# Minibinder design against a Streptomyces carminius CdiI domain protein

The target was a CdiI immunity protein domain-containing protein from Streptomyces carminius, possibly a single domain of it. The site was a mostly helical surface mixing nonpolar and charged side chains, and the binder was a helical protein of 93 residues. All structures and binding outcomes here were computed, not measured.

Target sequence: MSSWEVEVKFPRIKGFSWWVESDEYETLEEGLRAGMESEHPGGCRQELPLLAAEVQEALLLFPDPTELESSLRPVVPWASVSILRQILQLVNRHASEQH

Starting binder: MSELQRVLQEKGFDVALAIFLEWRDEDNEEIREILLQIAEDVRELYANILFAPFADDEEERAEAWEEAERLYERIQEKKEEAEEIEEELEARR

Predicted starting complex, target first:
């Protein structure tokens, strides 16, 4: 998949780079959580399900972790199965805890 | 309700993943296009399932459920379509 196709298919993952790569947070988890809360309260219902759906599609299209990294990292330098799964976990947690 | 939601989420991904692994090296353009359509249906399936906790009322939540169910059925139909194309290709050889 070309870099352009990645940008078109996964704009929310790409946009989440802001939170993942921020040096304002001491740990990756803190940055990810800030990203989840940044949509709260008005954007959560619209943006977080779509972000999680992008992550699921990426995991399906690239089931081999090495292939996922090589395909996504030209656009999403932090991409890995581990981080994408953490994003899914945090979306689910935000939904259940922040009603 | 939440047991059905969990089943739809797990089965939708499992079905699609099995198809992608089975036909990962497939060269046929029709089958490859169907695989891409399945991936989009999985994406929409999850968008609806994950939206449900954020729904404003029961009607909105039920609509998300209905759409998720339709998408799951569509994934199965596309799987069958890919199988039919594969059988036609084998018959021509």
């Amino acid at each position: 998949m070309s870099s352009w196709e990645v940008e078109v298919k996964f704009p929310r993952i790409k946009g989440f780079s802001w939170w993942v790569e921020s040096d304002e947070y001491e740990t990756l988890e803190e940055g990810l959580r800030a990203g989840m809360e940044s949509e709260h309260p008005g954007g959560c219902r619209q943006e977080l399900p779509l972000l999680a759906a992008e992550v699921q599609e990426a995991l399906l299209l690239f089931p081999d972790p090495t292939e996922l990294e090589s395909s996504l990292r030209p656009v999403v330098p932090w991409a890995s199965v581990s981080i994408l799964r953490q994003i899914l976990q945090l979306v689910n947690r935000h939904a259940s805890e922040q009603h | 309700m939440s047991e059905l939601q969990r089943v739809l989420q797990e089965k939708g991904f499992d079905v699609a993943l099995a198809i992608f692994l089975e036909w990962r090296d497939e060269d046929n353009e029709e089958i490859r296009e169907i695989l891409l359509q399945i991936a989009e249906d999985v994406r929409e399936l999850y968008a609806n399932i994950l939206f449900a906790p954020f729904a404003d009322d029961e009607e909105e939540r039920a609509e998300a459920w209905e759409e998720a169910e339709r998408l799951y059925e569509r994934i199965q139909e596309k799987k069958e379509e890919a199988e039919e194309i594969e059988e036609e290709l084998e018959a021509r050889r």

Each mutant was made from the best design so far, the incumbent, and compared with it.

## The pocket around target P49

The first mutant combined R24K and F54Y. Binder R24, in a loop, had formed a salt bridge with target E67. Binder F54, on helix 2, had nestled among target C44, R45, L48, P49, H94 and A95, with a backbone hydrogen bond to R45. Predicted affinity was far lower, and no reliable complex emerged. Tyrosine's hydroxyl may have been hard to bury, though the shorter lysine could also have contributed.

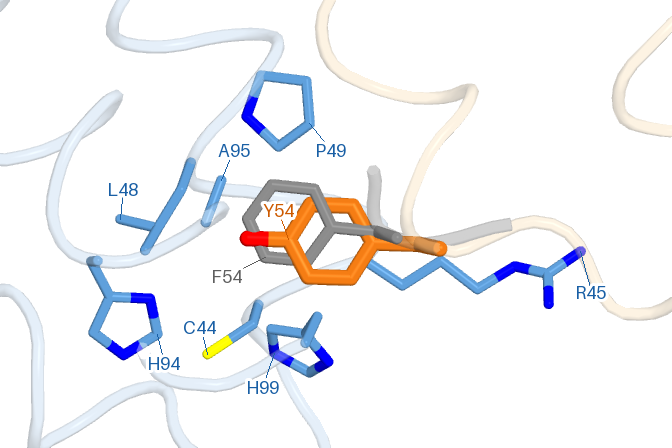
F54Y beside target C44, R45, L48, P49, H94 and A95, with the old side chain gray, the new one orange and the target's residues blue. Throughout, dashed lines are the polar contacts of just the one model drawn; only those that persist from model to model count as bonds in the text.

A39H and F54Q changed the same pocket residue and a helix 2 alanine that had rested on target L61. The pair was predicted to diminish binding sharply, leaving the binder's placement uncertain. Both put polar groups against largely nonpolar surfaces, a plausible cost.

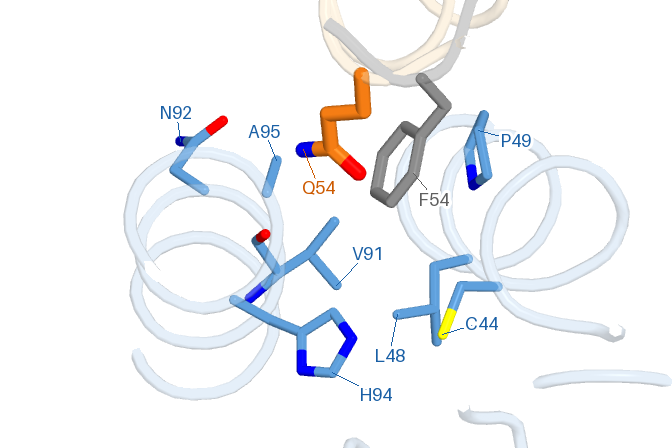
F54Q laid onto the incumbent's pose, near target C44, L48, P49, H94 and A95.

Next, F54L came with E40M, at a helix 2 glutamate that had grazed target E57. Predicted affinity fell steeply, with no dependable pose. Leucine kept the hydrophobic character but perhaps could not replace a broad, flat ring.

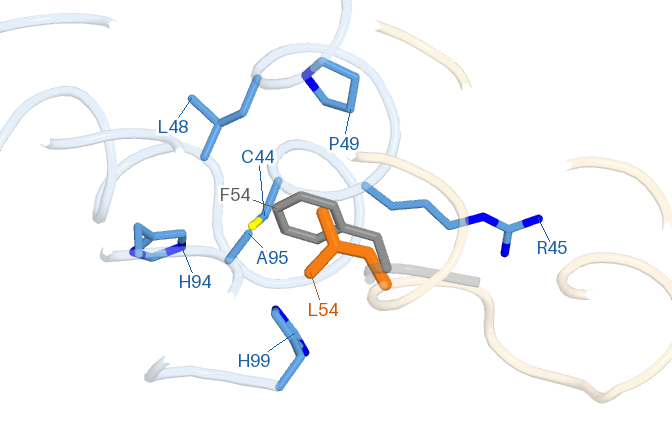
F54L among target C44, R45, L48, P49, H94 and A95.

F54V was paired with Q9L, on helix 1, where glutamine had lightly brushed target Q56. This mutant had much lower predicted affinity and could not be placed with confidence. The small, branched valine probably left the pocket underfilled.

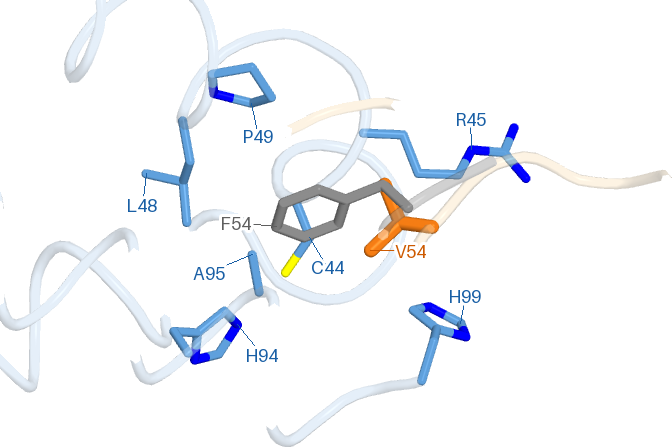
F54V with target C44, R45, L48, P49, H94 and A95.

A16S, R24Y and F54M altered the pocket residue, the arginine paired with target E67, and a helix 1 alanine lying against target L60. Together they were predicted to diminish binding greatly, again without a credible complex. Flexible methionine may have been a poor stand-in for the ring, but its effect was not isolated.

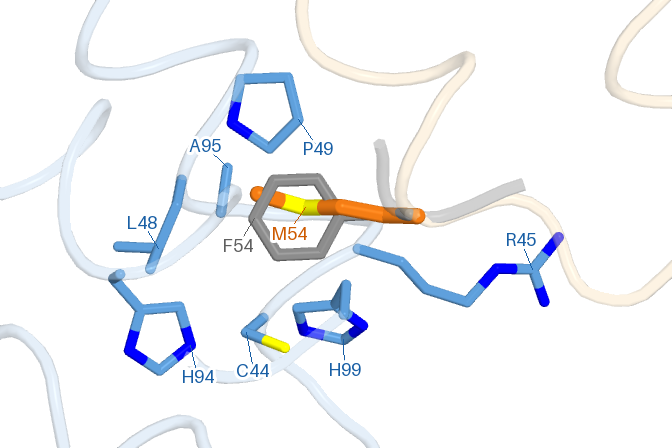
F54M surrounded by target C44, R45, L48, P49, H94 and A95.

## The helix bearing target Q56 and L60

F13L and A16P replaced two helix 1 residues that had both leaned on target L60. Predicted affinity was lower. Binder L13 made a backbone hydrogen bond to target Q56, while P16 only skimmed L60. Binder L17 gained contact with target L59, and binder F20 lost target L61. Proline may have distorted the helix, and leucine offered less surface than phenylalanine.

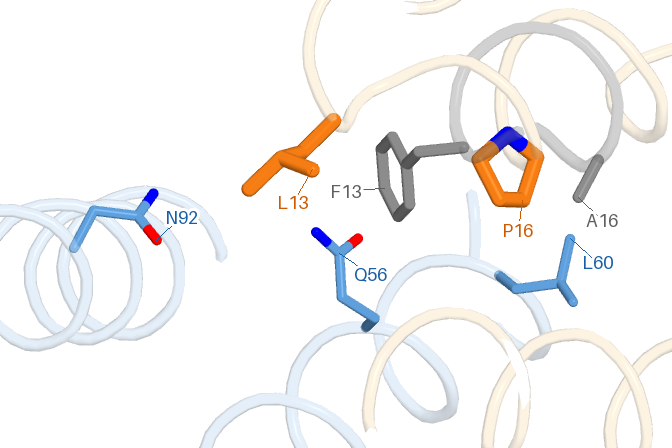
F13L and A16P near target Q56, L60 and N92, with the old binder laid onto the new pose.

Another mutant joined Q9L to Y46A. Binder Q9 had been at the fringe of target Q56, and Y46, on helix 2, had lain against target A53 and Q56. The combination was predicted to boost binding and became the incumbent. Both new residues kept their predecessors' contacts, which therefore did not explain the gain. Leucine and alanine both favor helices, and alanine may have fitted the close approach more easily.

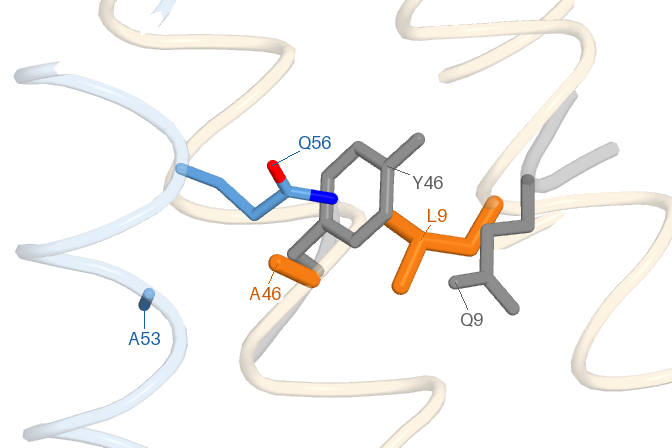
Y46A and Q9L facing target A53 and Q56.

## Charged contacts and neighboring surfaces

R43L and L50F both fell on helix 2. Binder R43 had formed salt bridges with target E54 and E57, touched A53 and hydrogen-bonded to the backbone of K9, while binder L50 had covered target P49 and A52. Predicted affinity dropped heavily, and no trustworthy pose remained. Leucine could supply none of arginine's polar bonds, and the added ring may also have crowded the interface.

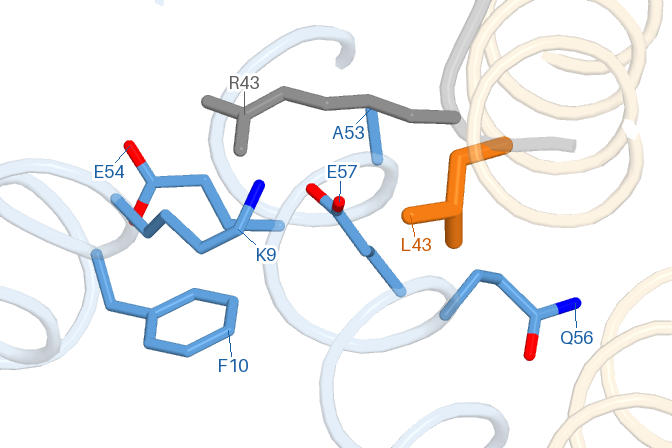
R43L laid onto the incumbent's pose, near target K9, A53, E54 and E57.

F54G and E60W changed the pocket phenylalanine, which by then also reached target H99, and a helix 3 glutamate that had paired with target R45. They were predicted to diminish binding severely, with the complex unresolved. Glycine presumably emptied the pocket, while tryptophan removed a complementary charge.

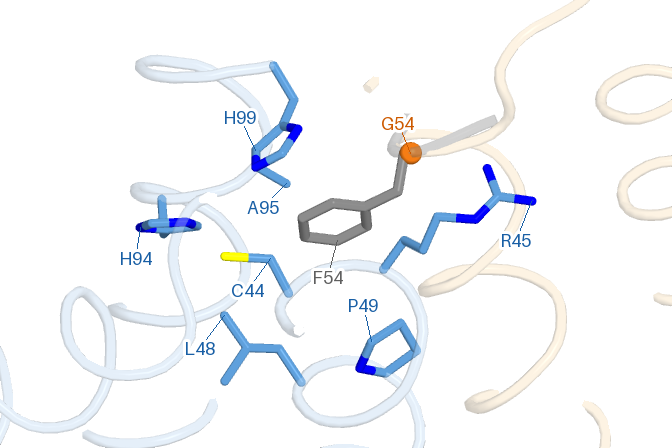
F54G laid onto the incumbent's pose, among target C44, R45, L48, P49, H94, A95 and H99.

E40Y and E60Y exchanged two binder glutamates, the first marginally touching target E57 and the second bridging to target R45. Predicted affinity was much lower, and the binder found no convincing position. With F54 intact, this suggested that the salt bridge mattered, although Y40 could have shared the blame.

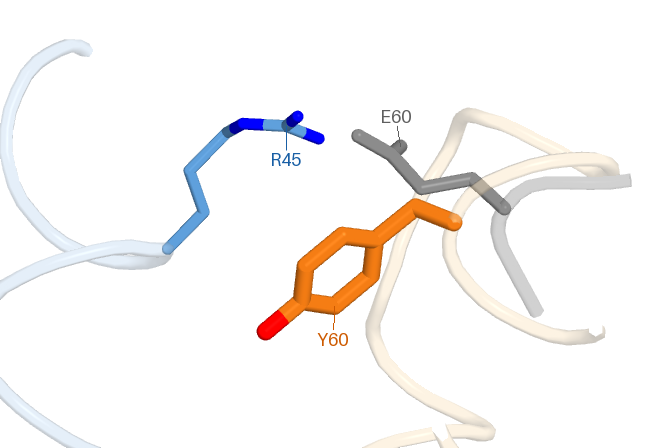
E60Y laid onto the incumbent's pose, beside target R45.

R24Y, L36K and E40F were then combined. Binder R24 had paired with target E67, L36 on helix 2 had lacked a steady partner, and E40 had grazed target E57. The mutant had lower predicted affinity. Y24 lay against target P63 and E67 and hydrogen-bonded to the latter, K36 remained unengaged, and F40 only brushed E57. Binder L17 lost target P63, and binder R43 lost its packing against target E54. The new contacts apparently did not repay these losses and the missing salt bridge.

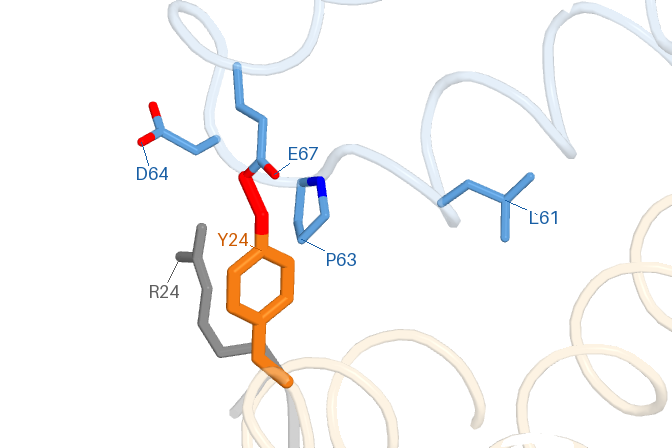
R24Y near target L61, P63, D64 and E67.

F13L, A39L and L50M reshaped nonpolar positions. Binder F13 had covered target L59 and L60, A39 had lightly touched target E57, L60 and L61, and L50 had met target P49 and A52. The set was predicted to diminish binding substantially and yielded no reliable pose. Since a pose had survived F13L earlier, crowding by L39 or a poorer fit of M50 seemed possible.

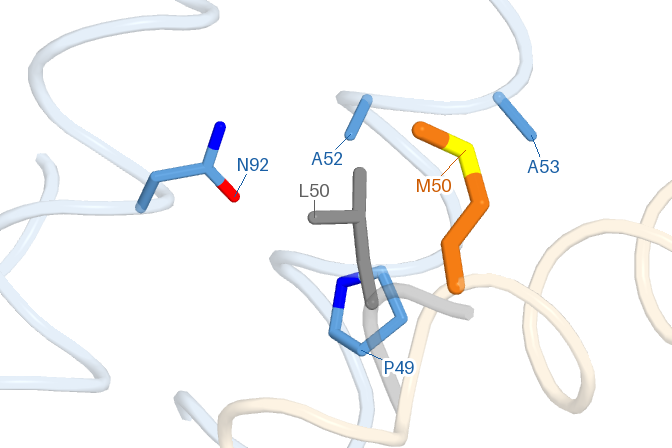
L50M beside target P49, A52, A53 and N92.

## The surface around target R45 and A95

P53A, D56E and A64Y lay around the turn between binder helices 2 and 3. P53 had touched target A95, D56 in the loop had formed a salt bridge with target R45, and A64 had made no lasting contact. Predicted affinity was far higher, and this mutant became the incumbent, retaining Q9L and Y46A.

Binder E56 kept the salt bridge and also lay against R45, A53 just grazed target A95 and H99, and Y64 had no steady partner. Binder M1 gained packing and a backbone-to-backbone hydrogen bond with target A95, and binder F51 reached target Q46. Binder L17, A46 and L50 lost contact with target P63, Q56 and A52, respectively. Glutamate's longer reach and the removal of a helical proline may have seated this end better, but no substitution was tested alone.

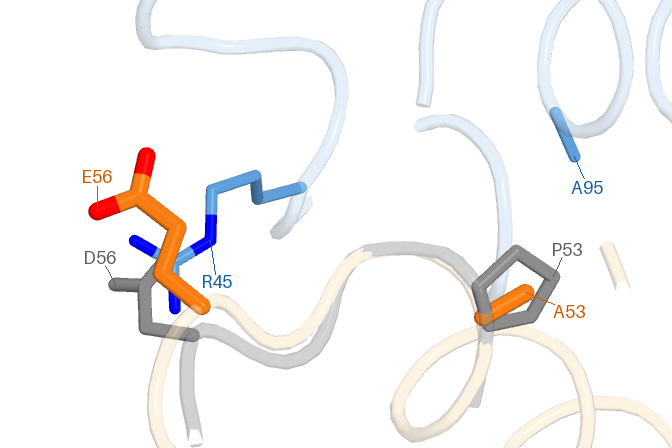
P53A and D56E with target R45 and A95.

## Anchors along the target's central helix

F20Y and E60K changed a helix 1 ring that had covered target L60 and L61, and the helix 3 glutamate paired with target R45. Predicted affinity was far lower. The pose shifted, with Y20 retaining only L60 and K60 finding no steady partner. Binder M1 lost target A95 and binder A16 lost target L60, while binder L9 and F13 reached target N92 and L88, respectively. Reversing the charge beside R45 was a likely cause, possibly compounded by a hydroxyl near the leucines.

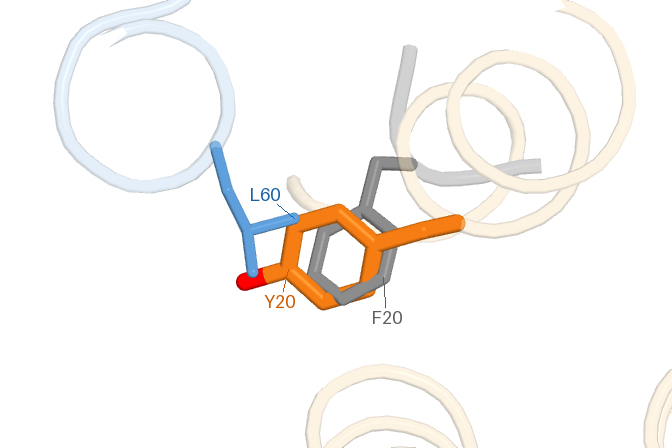
F20Y beside target L60, with the old binder laid onto the new pose.

A16Q, R43H and A47P came next. Binder A16 had sat against target L60, R43 had bridged target E54 and E57, and A47 on helix 2 had skimmed target P49, L50 and A53. They were predicted to diminish binding strongly, and no dependable complex formed. Histidine, shorter and mostly neutral, probably could not replace arginine, while glutamine added bulk and proline risked bending the helix.

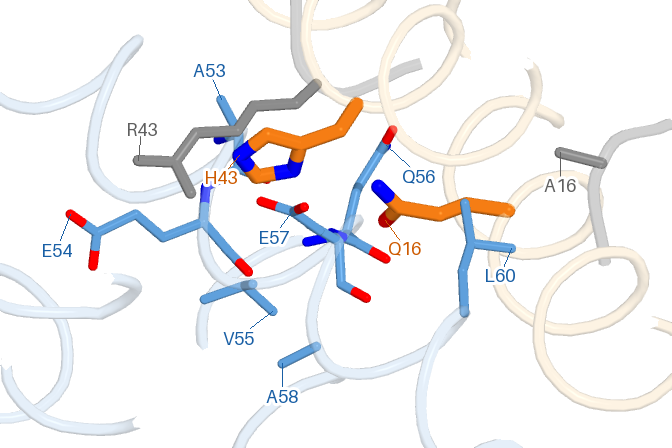
R43H and A16Q laid onto the incumbent's pose, near target A53, E54, E57 and L60.

A16Y, R43M and F54A altered the binder's contacts with target L60, the E54/E57 pair and the P49 pocket, respectively. Predicted affinity fell a long way, with no credible pose. Extra bulk, lost charge and a vacated pocket could each have contributed.

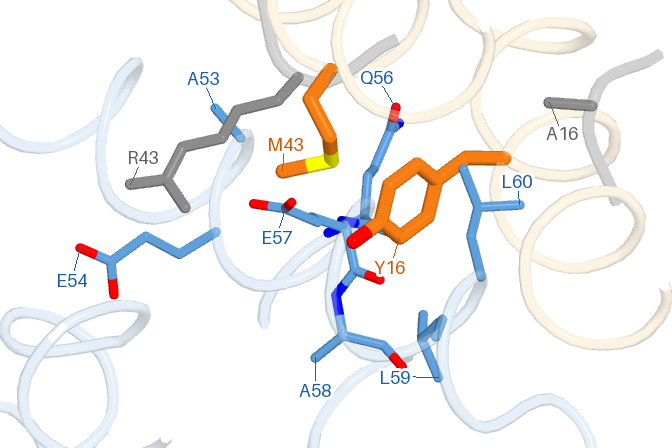
R43M and A16Y laid onto the incumbent's pose, near target A53, E54, E57 and L60.

## What the predictions favored

The best design carried Q9L, Y46A, P53A, D56E and A64Y. Its interface was confidently modelled, and its predicted affinity was far higher than the starting binder's.

Final binder: MSELQRVLLEKGFDVALAIFLEWRDEDNEEIREILLQIAEDVRELAANILFAAFAEDEEERAEYWEEAERLYERIQEKKEEAEEIEEELEARR

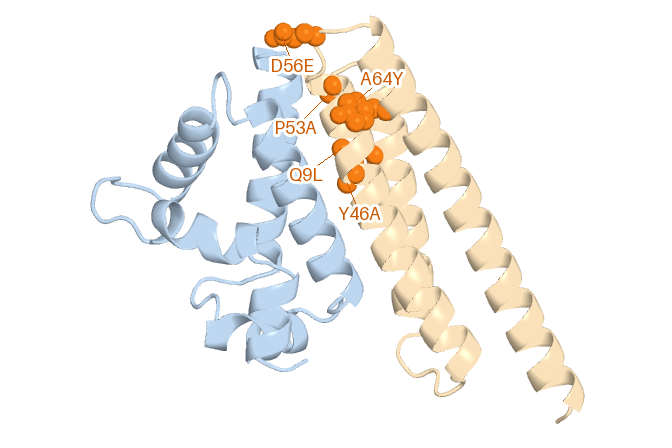
The whole final complex, with the target pale blue, the binder pale orange and the side chains that differ from the start as orange spheres.

Every mutant carried several substitutions, so preferences at single positions remained inferences. The predictions favored phenylalanine at binder 54 in the pocket around target P49, flanked by nonpolar L50 and F51. They favored arginine at binder 43 opposite target E54 and E57, and glutamates at binder 56 and 60 beside target R45. The target's L59–L61 patch suited the binder's nonpolar F13, L17 and F20, with a small alanine at 16. Alanines at binder 46 and 53 accompanied the gains, as did L9 and Y64.

The changes to avoid, by these predictions, were replacing binder F54, even with tyrosine or leucine, removing the charge at binder 43 or 60, adding bulk at 16 or 39, and introducing proline into the contacting helices.